The target, a DUF1318 domain-containing protein from Alphaproteobacteria: MKKFIQTTLMAAIITGFAIGSAFAMDLSSAKSSGLIGEKPNGLVEATLPNPSADITDLVNTTNAGRLDVYKQMADKQAIPLKEVQAIAAQKIYDLAQPGEFLMKNGKWVKK

The starting design, a 72-residue minibinder: SKREERIKKIQITFEIFLLLIPEKIRDFRSKIKRSKSGDKKEIKKLVNELIDEIKDIFKVFLDFVEEELKAD

Co-folded model of the target and the binder:
Amino acid sequence: MKKFIQTTLMAAIITGFAIGSAFAMDLSSAKSSGLIGEKPNGLVEATLPNPSADITDLVNTTNAGRLDVYKQMADKQAIPLKEVQAIAAQKIYDLAQPGEFLMKNGKWVKK
Amino acid sequence: SKREERIKKIQITFEIFLLLIPEKIRDFRSKIKRSKSGDKKEIKKLVNELIDEIKDIFKVFLDFVEEELKAD
């Protein structure tokens, strides 16, 4: 009974999400489309000049959230921020899907 | 000690992977927001994709831990 109620709740939540944000892009879609890439400092960046406002907002929001966590980890572990960022970049590069852009030696390279 | 540095490295790596999960959930919420109302097939697809992405994160973490514990 309760399991069926949770399925119905999910369907009802779906009904409430009909918001006209057809132009908004999420991070995974931007990365698979090649519009955002991963950097060796564990942050993201637009791959093309003059990115749209949506891409710029996504980049800024993602980087702000990541830096906040990197700073907390650096403080907690008593290690340099740049070391946390380098470790993060390494793991993010490992998780990147084929075709996603990674910055290597200052250049965008598809995984 | 070498063991302490290895354990610290594992802890840092785990916290980095935990950082990525909220990003995947944010992406899922954005995709749900863009999907058409009442499309149960699309919602089920998005839920399965989210679960697969989280599984992949943990698989990569476990592979990393295995490699760290093999180092002599």

The site was mostly helical, with a hydrophobic middle formed by target Val69, Tyr70, Met73, Ile87, Ala88, Ile92 and Leu95, and charged groups at target Asp26, Arg66, Lys76 and Lys91. The binder's first helix made most of the contacts, while its second rested on target Lys91 and Leu95. Every structure and binding effect described here was predicted by computation, not measured.

The first variant, p.Ile12Asp with p.Ile16Val, was far inferior by the score to the starting design, which remained the incumbent. Binder Ile12 had lain against target Met73, Gln77 and Ile87; aspartate kept only Gln77, to which it hydrogen-bonded. The shorter Val16 also lost target Ile87. Stripping cover from this nonpolar patch was the likely cost.

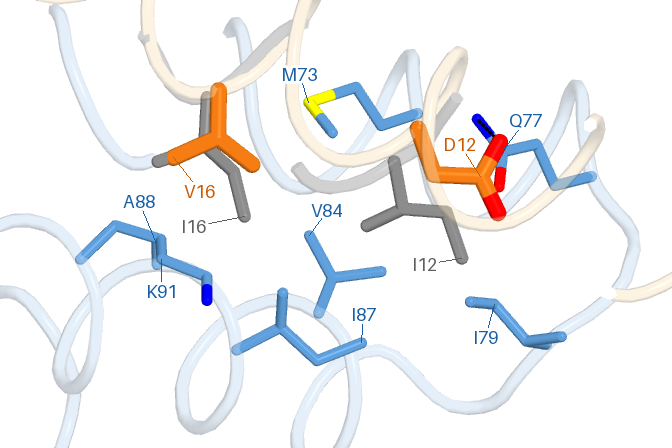
p.Ile12Asp and p.Ile16Val near target Met73, Gln77 and Ile87, with old side chains gray, new ones orange and target residues blue. Only one of the repeated predictions is pictured each time, with dashes for its possible hydrogen bonds; the text follows the consensus of the predictions, so the two can differ.

The mutations p.Leu20Trp and p.Asp56Thr were predicted to be very harmful. Binder Trp20 kept the leucine's contact with target Ile92 and added Leu95, but binder Phe17 lost that same Leu95 and binder Ile12 lost target Met73. Thr56 gave up only marginal contacts. The bulky indole may have disturbed its neighbours' fit.

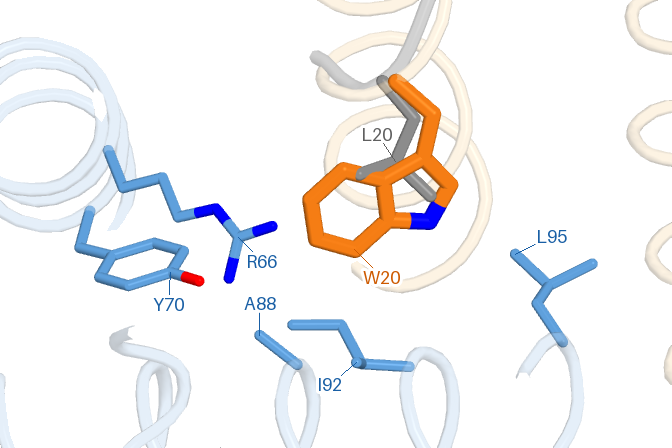
p.Leu20Trp beside target Ile92 and Leu95, with the old binder overlaid on the new pose.

Predicted affinity was much lower with p.Glu23Lys, p.Arg26Met, p.Ser37Glu and p.Val60Ala. The binder could no longer be placed reliably, leaving only the old contacts as evidence. Its Glu23 had formed a salt bridge with target Arg66, its Arg26 had hydrogen-bonded to Thr62, and its Val60 had touched Leu95. A lysine facing Arg66 plausibly turned attraction into repulsion.

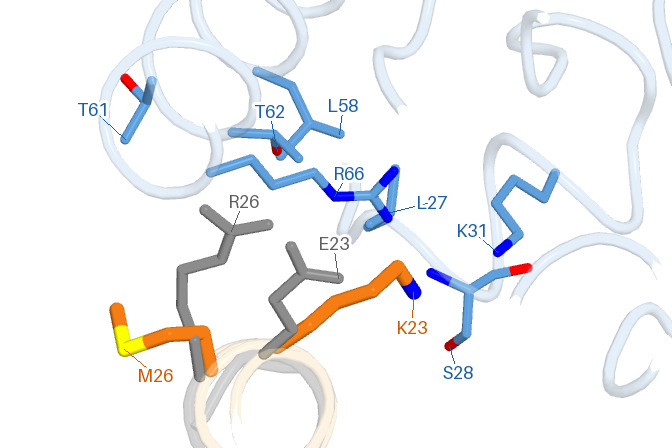
p.Glu23Lys and p.Arg26Met overlaid on the earlier pose, near target Thr62 and Arg66.

Together, p.Glu15Gln and p.Glu23Ile were expected to hurt badly, and no dependable complex emerged. The two binder glutamates had paired with target Lys76 and Arg66, respectively. Neutral replacements cannot form salt bridges, which suggested that removing charge could be costly even without reversing it.

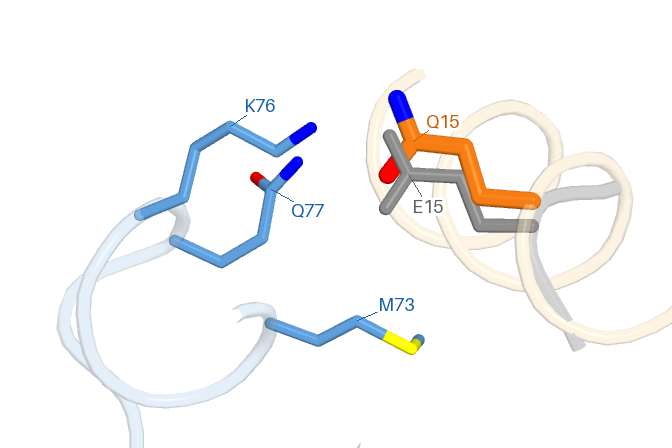
p.Glu15Gln overlaid on the earlier pose, near target Met73 and Lys76.

The variant with p.Leu19Glu, p.Glu23Trp, p.Asp27Glu and p.Ile43Lys was far inferior by the score, and its placement was uncertain. Binder Leu19 had nestled against target Arg66, Val69 and Tyr70, where a carboxylate would probably pay to shed its water. The variant also removed the acid paired with Arg66 and lengthened the one beside target Asp26.

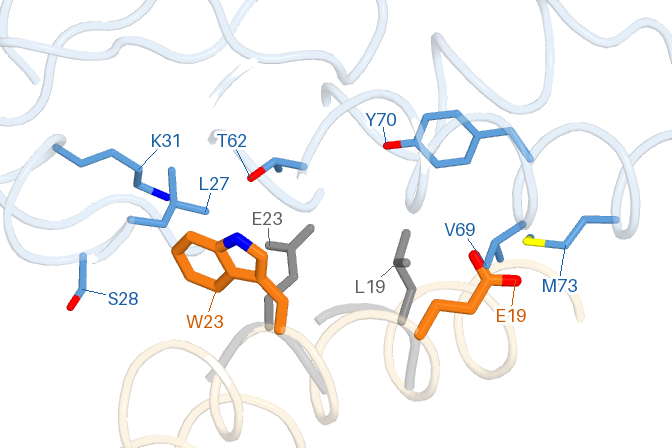
p.Leu19Glu and p.Glu23Trp overlaid on the earlier pose, near target Thr62, Val69 and Tyr70.

With p.Ile16Lys and p.Leu20Phe, predicted affinity was much lower and the bound arrangement was unresolved. Binder Ile16 had sat among target Met73, Ile87 and Ala88, and binder Leu20 against Ile92. Burying a charge, crowding in a ring, or both could explain the loss.

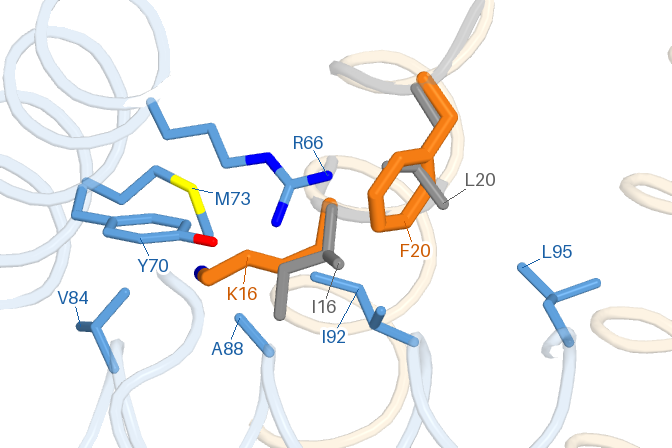
p.Ile16Lys and p.Leu20Phe overlaid on the earlier pose, near target Met73, Ala88 and Ile92.

The pair p.Asp27Ser and p.Val60Tyr was predicted to be helpful, and this variant became the incumbent. Binder Asp27 had held a negative charge close to target Asp26; serine removed it while keeping a hydrogen bond to the backbone of target Ser28. On the second helix, Val60 had reached only target Leu95, whereas tyrosine also lay against Lys91 and Asp94 and hydrogen-bonded to the latter. Either change might have outweighed the lost bond between binder Arg26 and target Thr62.

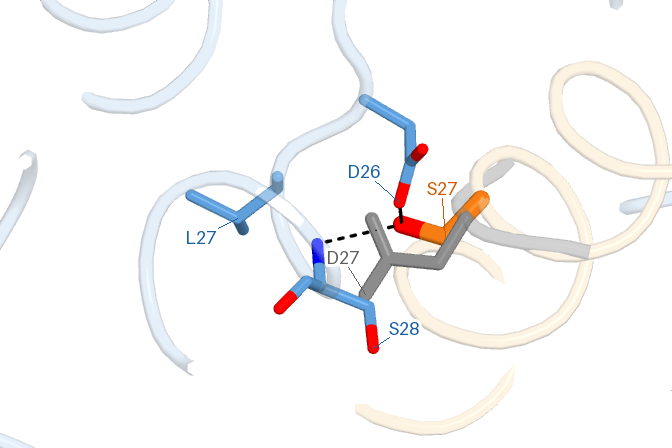
p.Asp27Ser beside target Asp26 and Ser28, with the old binder overlaid on the new pose.

On this new background, p.Ser27Lys with p.Phe61Met was expected to hurt greatly. Lysine might seem a natural partner for target Asp26, yet no trustworthy complex was obtained. Binder Phe61 had made no steady target contact, so perhaps lysine fitted poorly where serine had bonded to target Ser28, or methionine unsettled the binder's own packing.

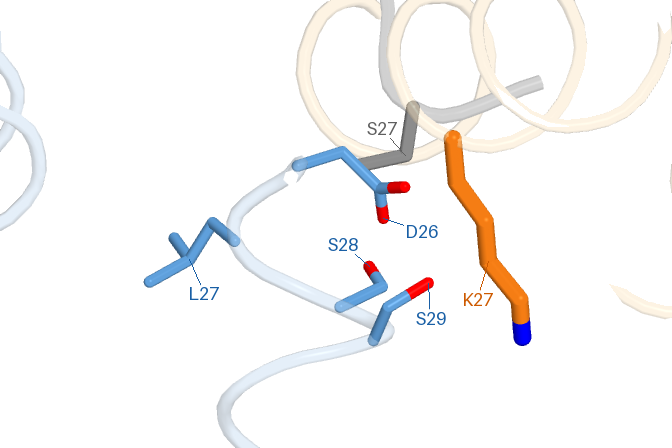
p.Ser27Lys beside target Asp26, Leu27 and Ser28.

Combining p.Lys8Glu, p.Ile25Ser, p.Ser27Thr and p.Phe28Tyr gave a variant far inferior by the score. Binder positions 8 and 27 lost their hydrogen bonds to the backbones of target Gln77 and Ser28, and position 28 let go of target Phe17. Ser25 still touched the target's hydrophobic N-terminal stretch and gained a backbone bond to Ile13 there, apparently too little compensation.

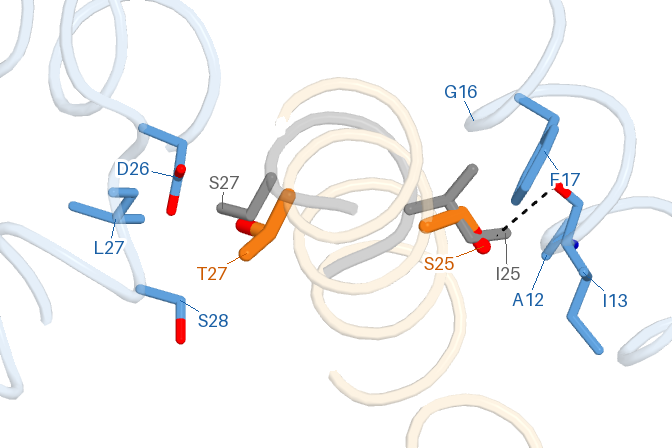
p.Ile25Ser and p.Ser27Thr near target Ile13, Phe17, Asp26 and Ser28.

The mutations p.Lys8Arg and p.Ile16Met were predicted to be harmful, though less severely. Binder Arg8 touched target Gln77 and Ile79 but lacked the lysine's backbone hydrogen bond. Met16 traded target Met73 and Ile87 for Ile92, which binder Leu20 no longer reached. Even conservative substitutions seemed able to upset the packing.

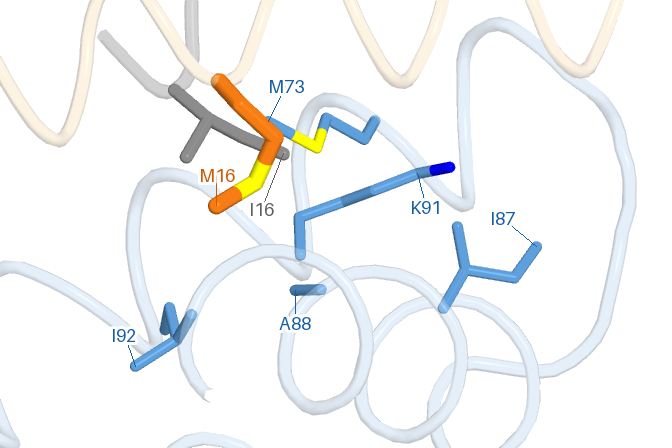
p.Ile16Met among target Met73, Ile87, Ala88 and Ile92.

For p.Phe17Met with p.Glu23Arg, predicted affinity was far lower, and the binder found no convincing position. Its Phe17 had covered target Lys91 and Leu95, a job that flexible methionine might do less well. Arginine at position 23 would have faced target Arg66 with a like charge.

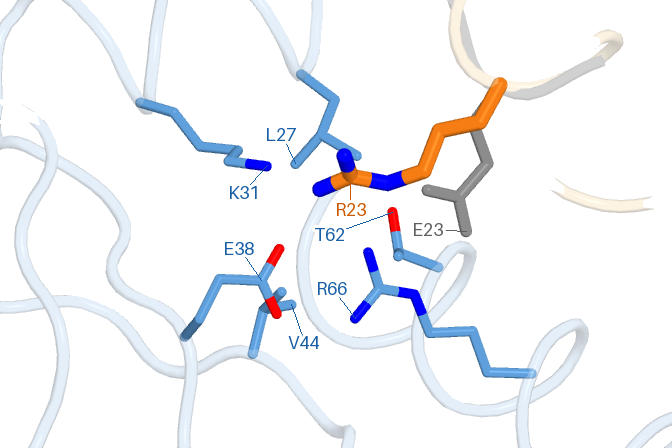
p.Glu23Arg overlaid on the earlier pose, near target Thr62 and Arg66.

The set p.Gln11Arg, p.Leu18Glu, p.Leu20Pro and p.Arg29Glu was predicted to be very harmful, leaving the new contacts undetermined. Binder Gln11 had bonded to target Gln77, while Leu18 and Arg29 had touched the target's N-terminal stretch. Proline lacks a backbone amide hydrogen and may have distorted the first helix where it met target Ile92.

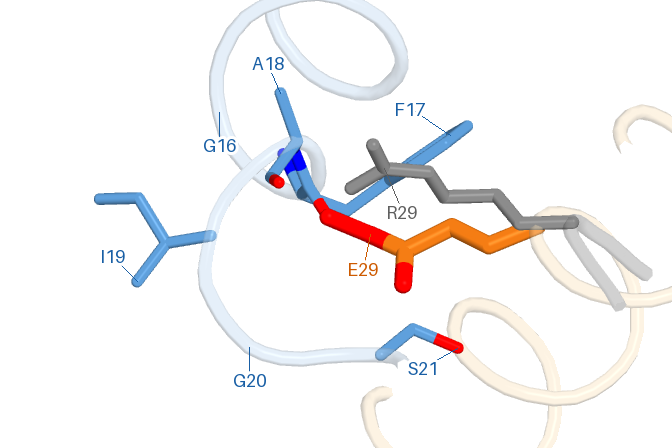
p.Arg29Glu near target Gly16, Phe17 and Gly20.

A variant carrying p.Ile21Lys, p.Phe28Ile, p.Arg29Ala and p.Phe58Asp was far inferior by the score and could not be positioned with confidence. Binder Ile21 had touched target Ile13, Phe28 and Arg29 had met target Phe17, and Phe58 had met target Leu9. Charges at positions 21 and 58 could have spoiled those nonpolar contacts or the binder's own fold.

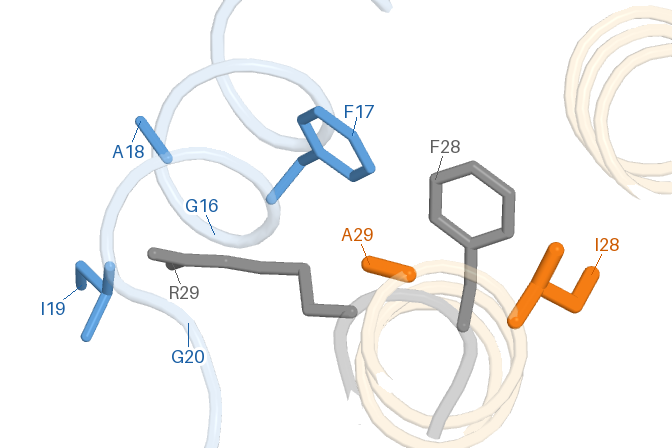
p.Phe28Ile and p.Arg29Ala near target Gly16 and Phe17.

The mutations p.Lys8Asn, p.Arg34Lys, p.Tyr60Trp and p.Leu62Met were expected to hurt severely. Binder Asn8 lost the backbone bond to target Gln77, and Lys34 lost the salt bridge to target Asp26. Trp60 preserved the tyrosine's packing but not its hydrogen bond to target Asp94. These polar contacts probably depended on exact reach and geometry.

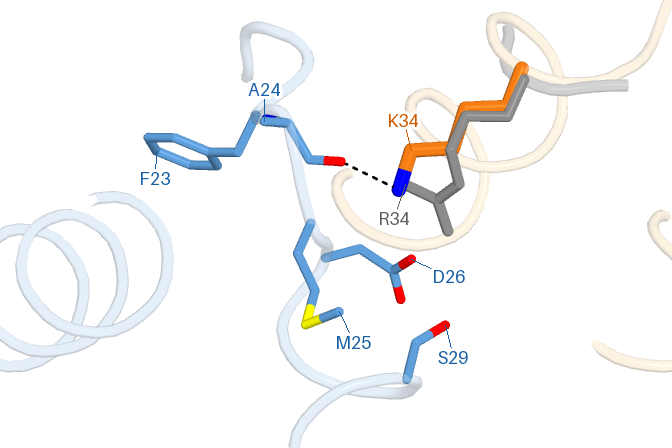
p.Arg34Lys beside target Ala24, Asp26 and Ser29.

With p.Gln11Asp, p.Glu15Asn, p.Asp52Gly and p.Asp56Glu, predicted affinity was higher, and all four passed into the incumbent. Binder Asn15 stayed against target Met73 but gave up the salt bridge to Lys76. Asp11, one helical turn away, took over that bridge and kept a hydrogen bond to target Gln77. Binder Asp56 had only grazed target Leu95 and Gln97; the longer glutamate rested on the first and hydrogen-bonded to the second. Position 52 stayed off the interface. The relocated bridge and the added reach were both plausible contributors.

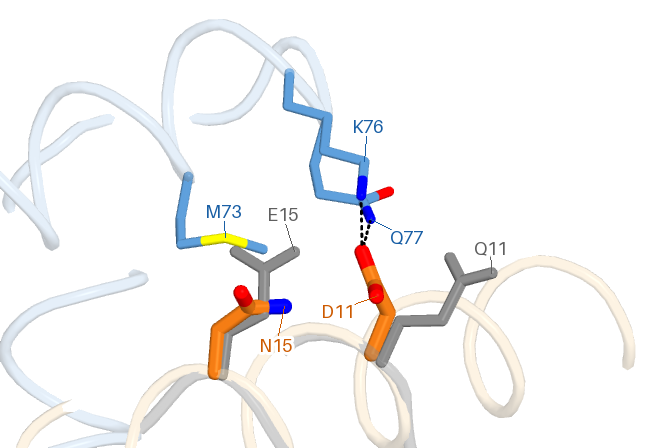
p.Gln11Asp and p.Glu15Asn beside target Met73, Lys76 and Gln77.

The combination of p.Phe14Glu, p.Leu19Met, p.Leu20Val and p.Phe61Met was predicted to be harmless but no real improvement, so the incumbent stayed. Binder Met19 matched the leucine's contacts with target Arg66, Val69 and Tyr70, while Val20 scarcely reached target Ile92. New contacts from Glu14 to target Phe4, and from Met61 to target Ile5 and Leu9, may have offset that loss.

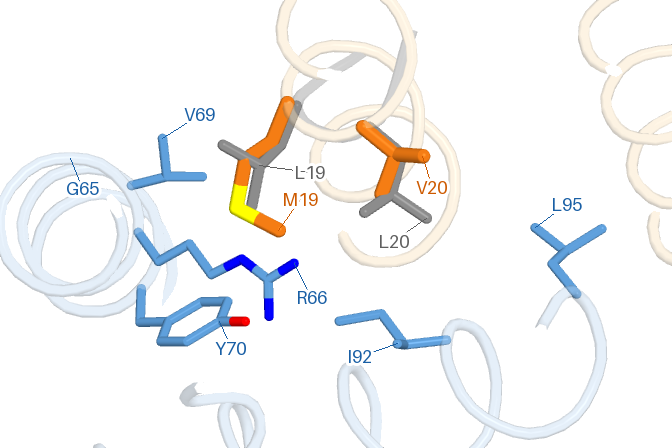
p.Leu19Met and p.Leu20Val near target Arg66, Val69, Tyr70 and Ile92.

The best design overall, superior to the start by the score, carried p.Gln11Asp, p.Glu15Asn, p.Asp27Ser, p.Asp52Gly, p.Asp56Glu and p.Val60Tyr: SKREERIKKIDITFNIFLLLIPEKIRSFRSKIKRSKSGDKKEIKKLVNELIGEIKEIFKYFLDFVEEELKAD

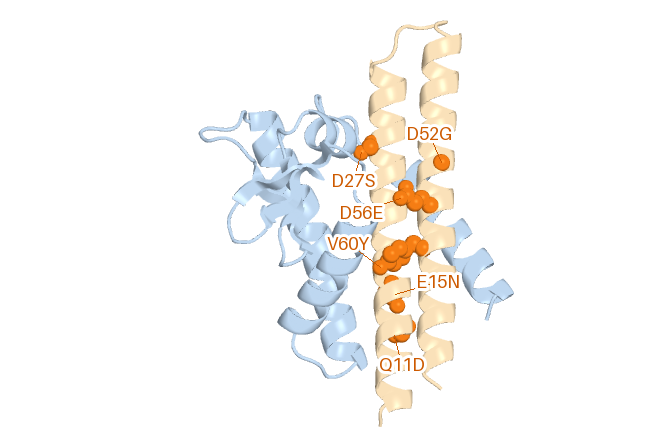
The final complex, with the target pale blue, the binder pale orange and side chains that differ from the start as orange spheres.

Because mutations always came in groups, the preferences at individual positions remained inferences. The predictions favored a nonpolar face of binder Ile12, Ile16, Phe17, Leu19 and Leu20 over the target's hydrophobic middle. Methionine at 19 and valine at 20 were tolerated in combination. Around that face, they favored binder Glu23 opposite target Arg66, an acid at 11 or 15 for target Lys76, Lys8 for the backbone of target Gln77, and Arg34 with a small, neutral Ser27 beside target Asp26. On the second helix, Tyr60 and Glu56 combined packing on target Leu95 with hydrogen bonds to Asp94 and Gln97.

The predictions disfavored variants that put charge on the nonpolar face, replaced Ile16 or Glu23, placed an aromatic ring or proline at 20, enlarged Ser27, or gave up the polar bonds made by Lys8, Arg34 and Tyr60.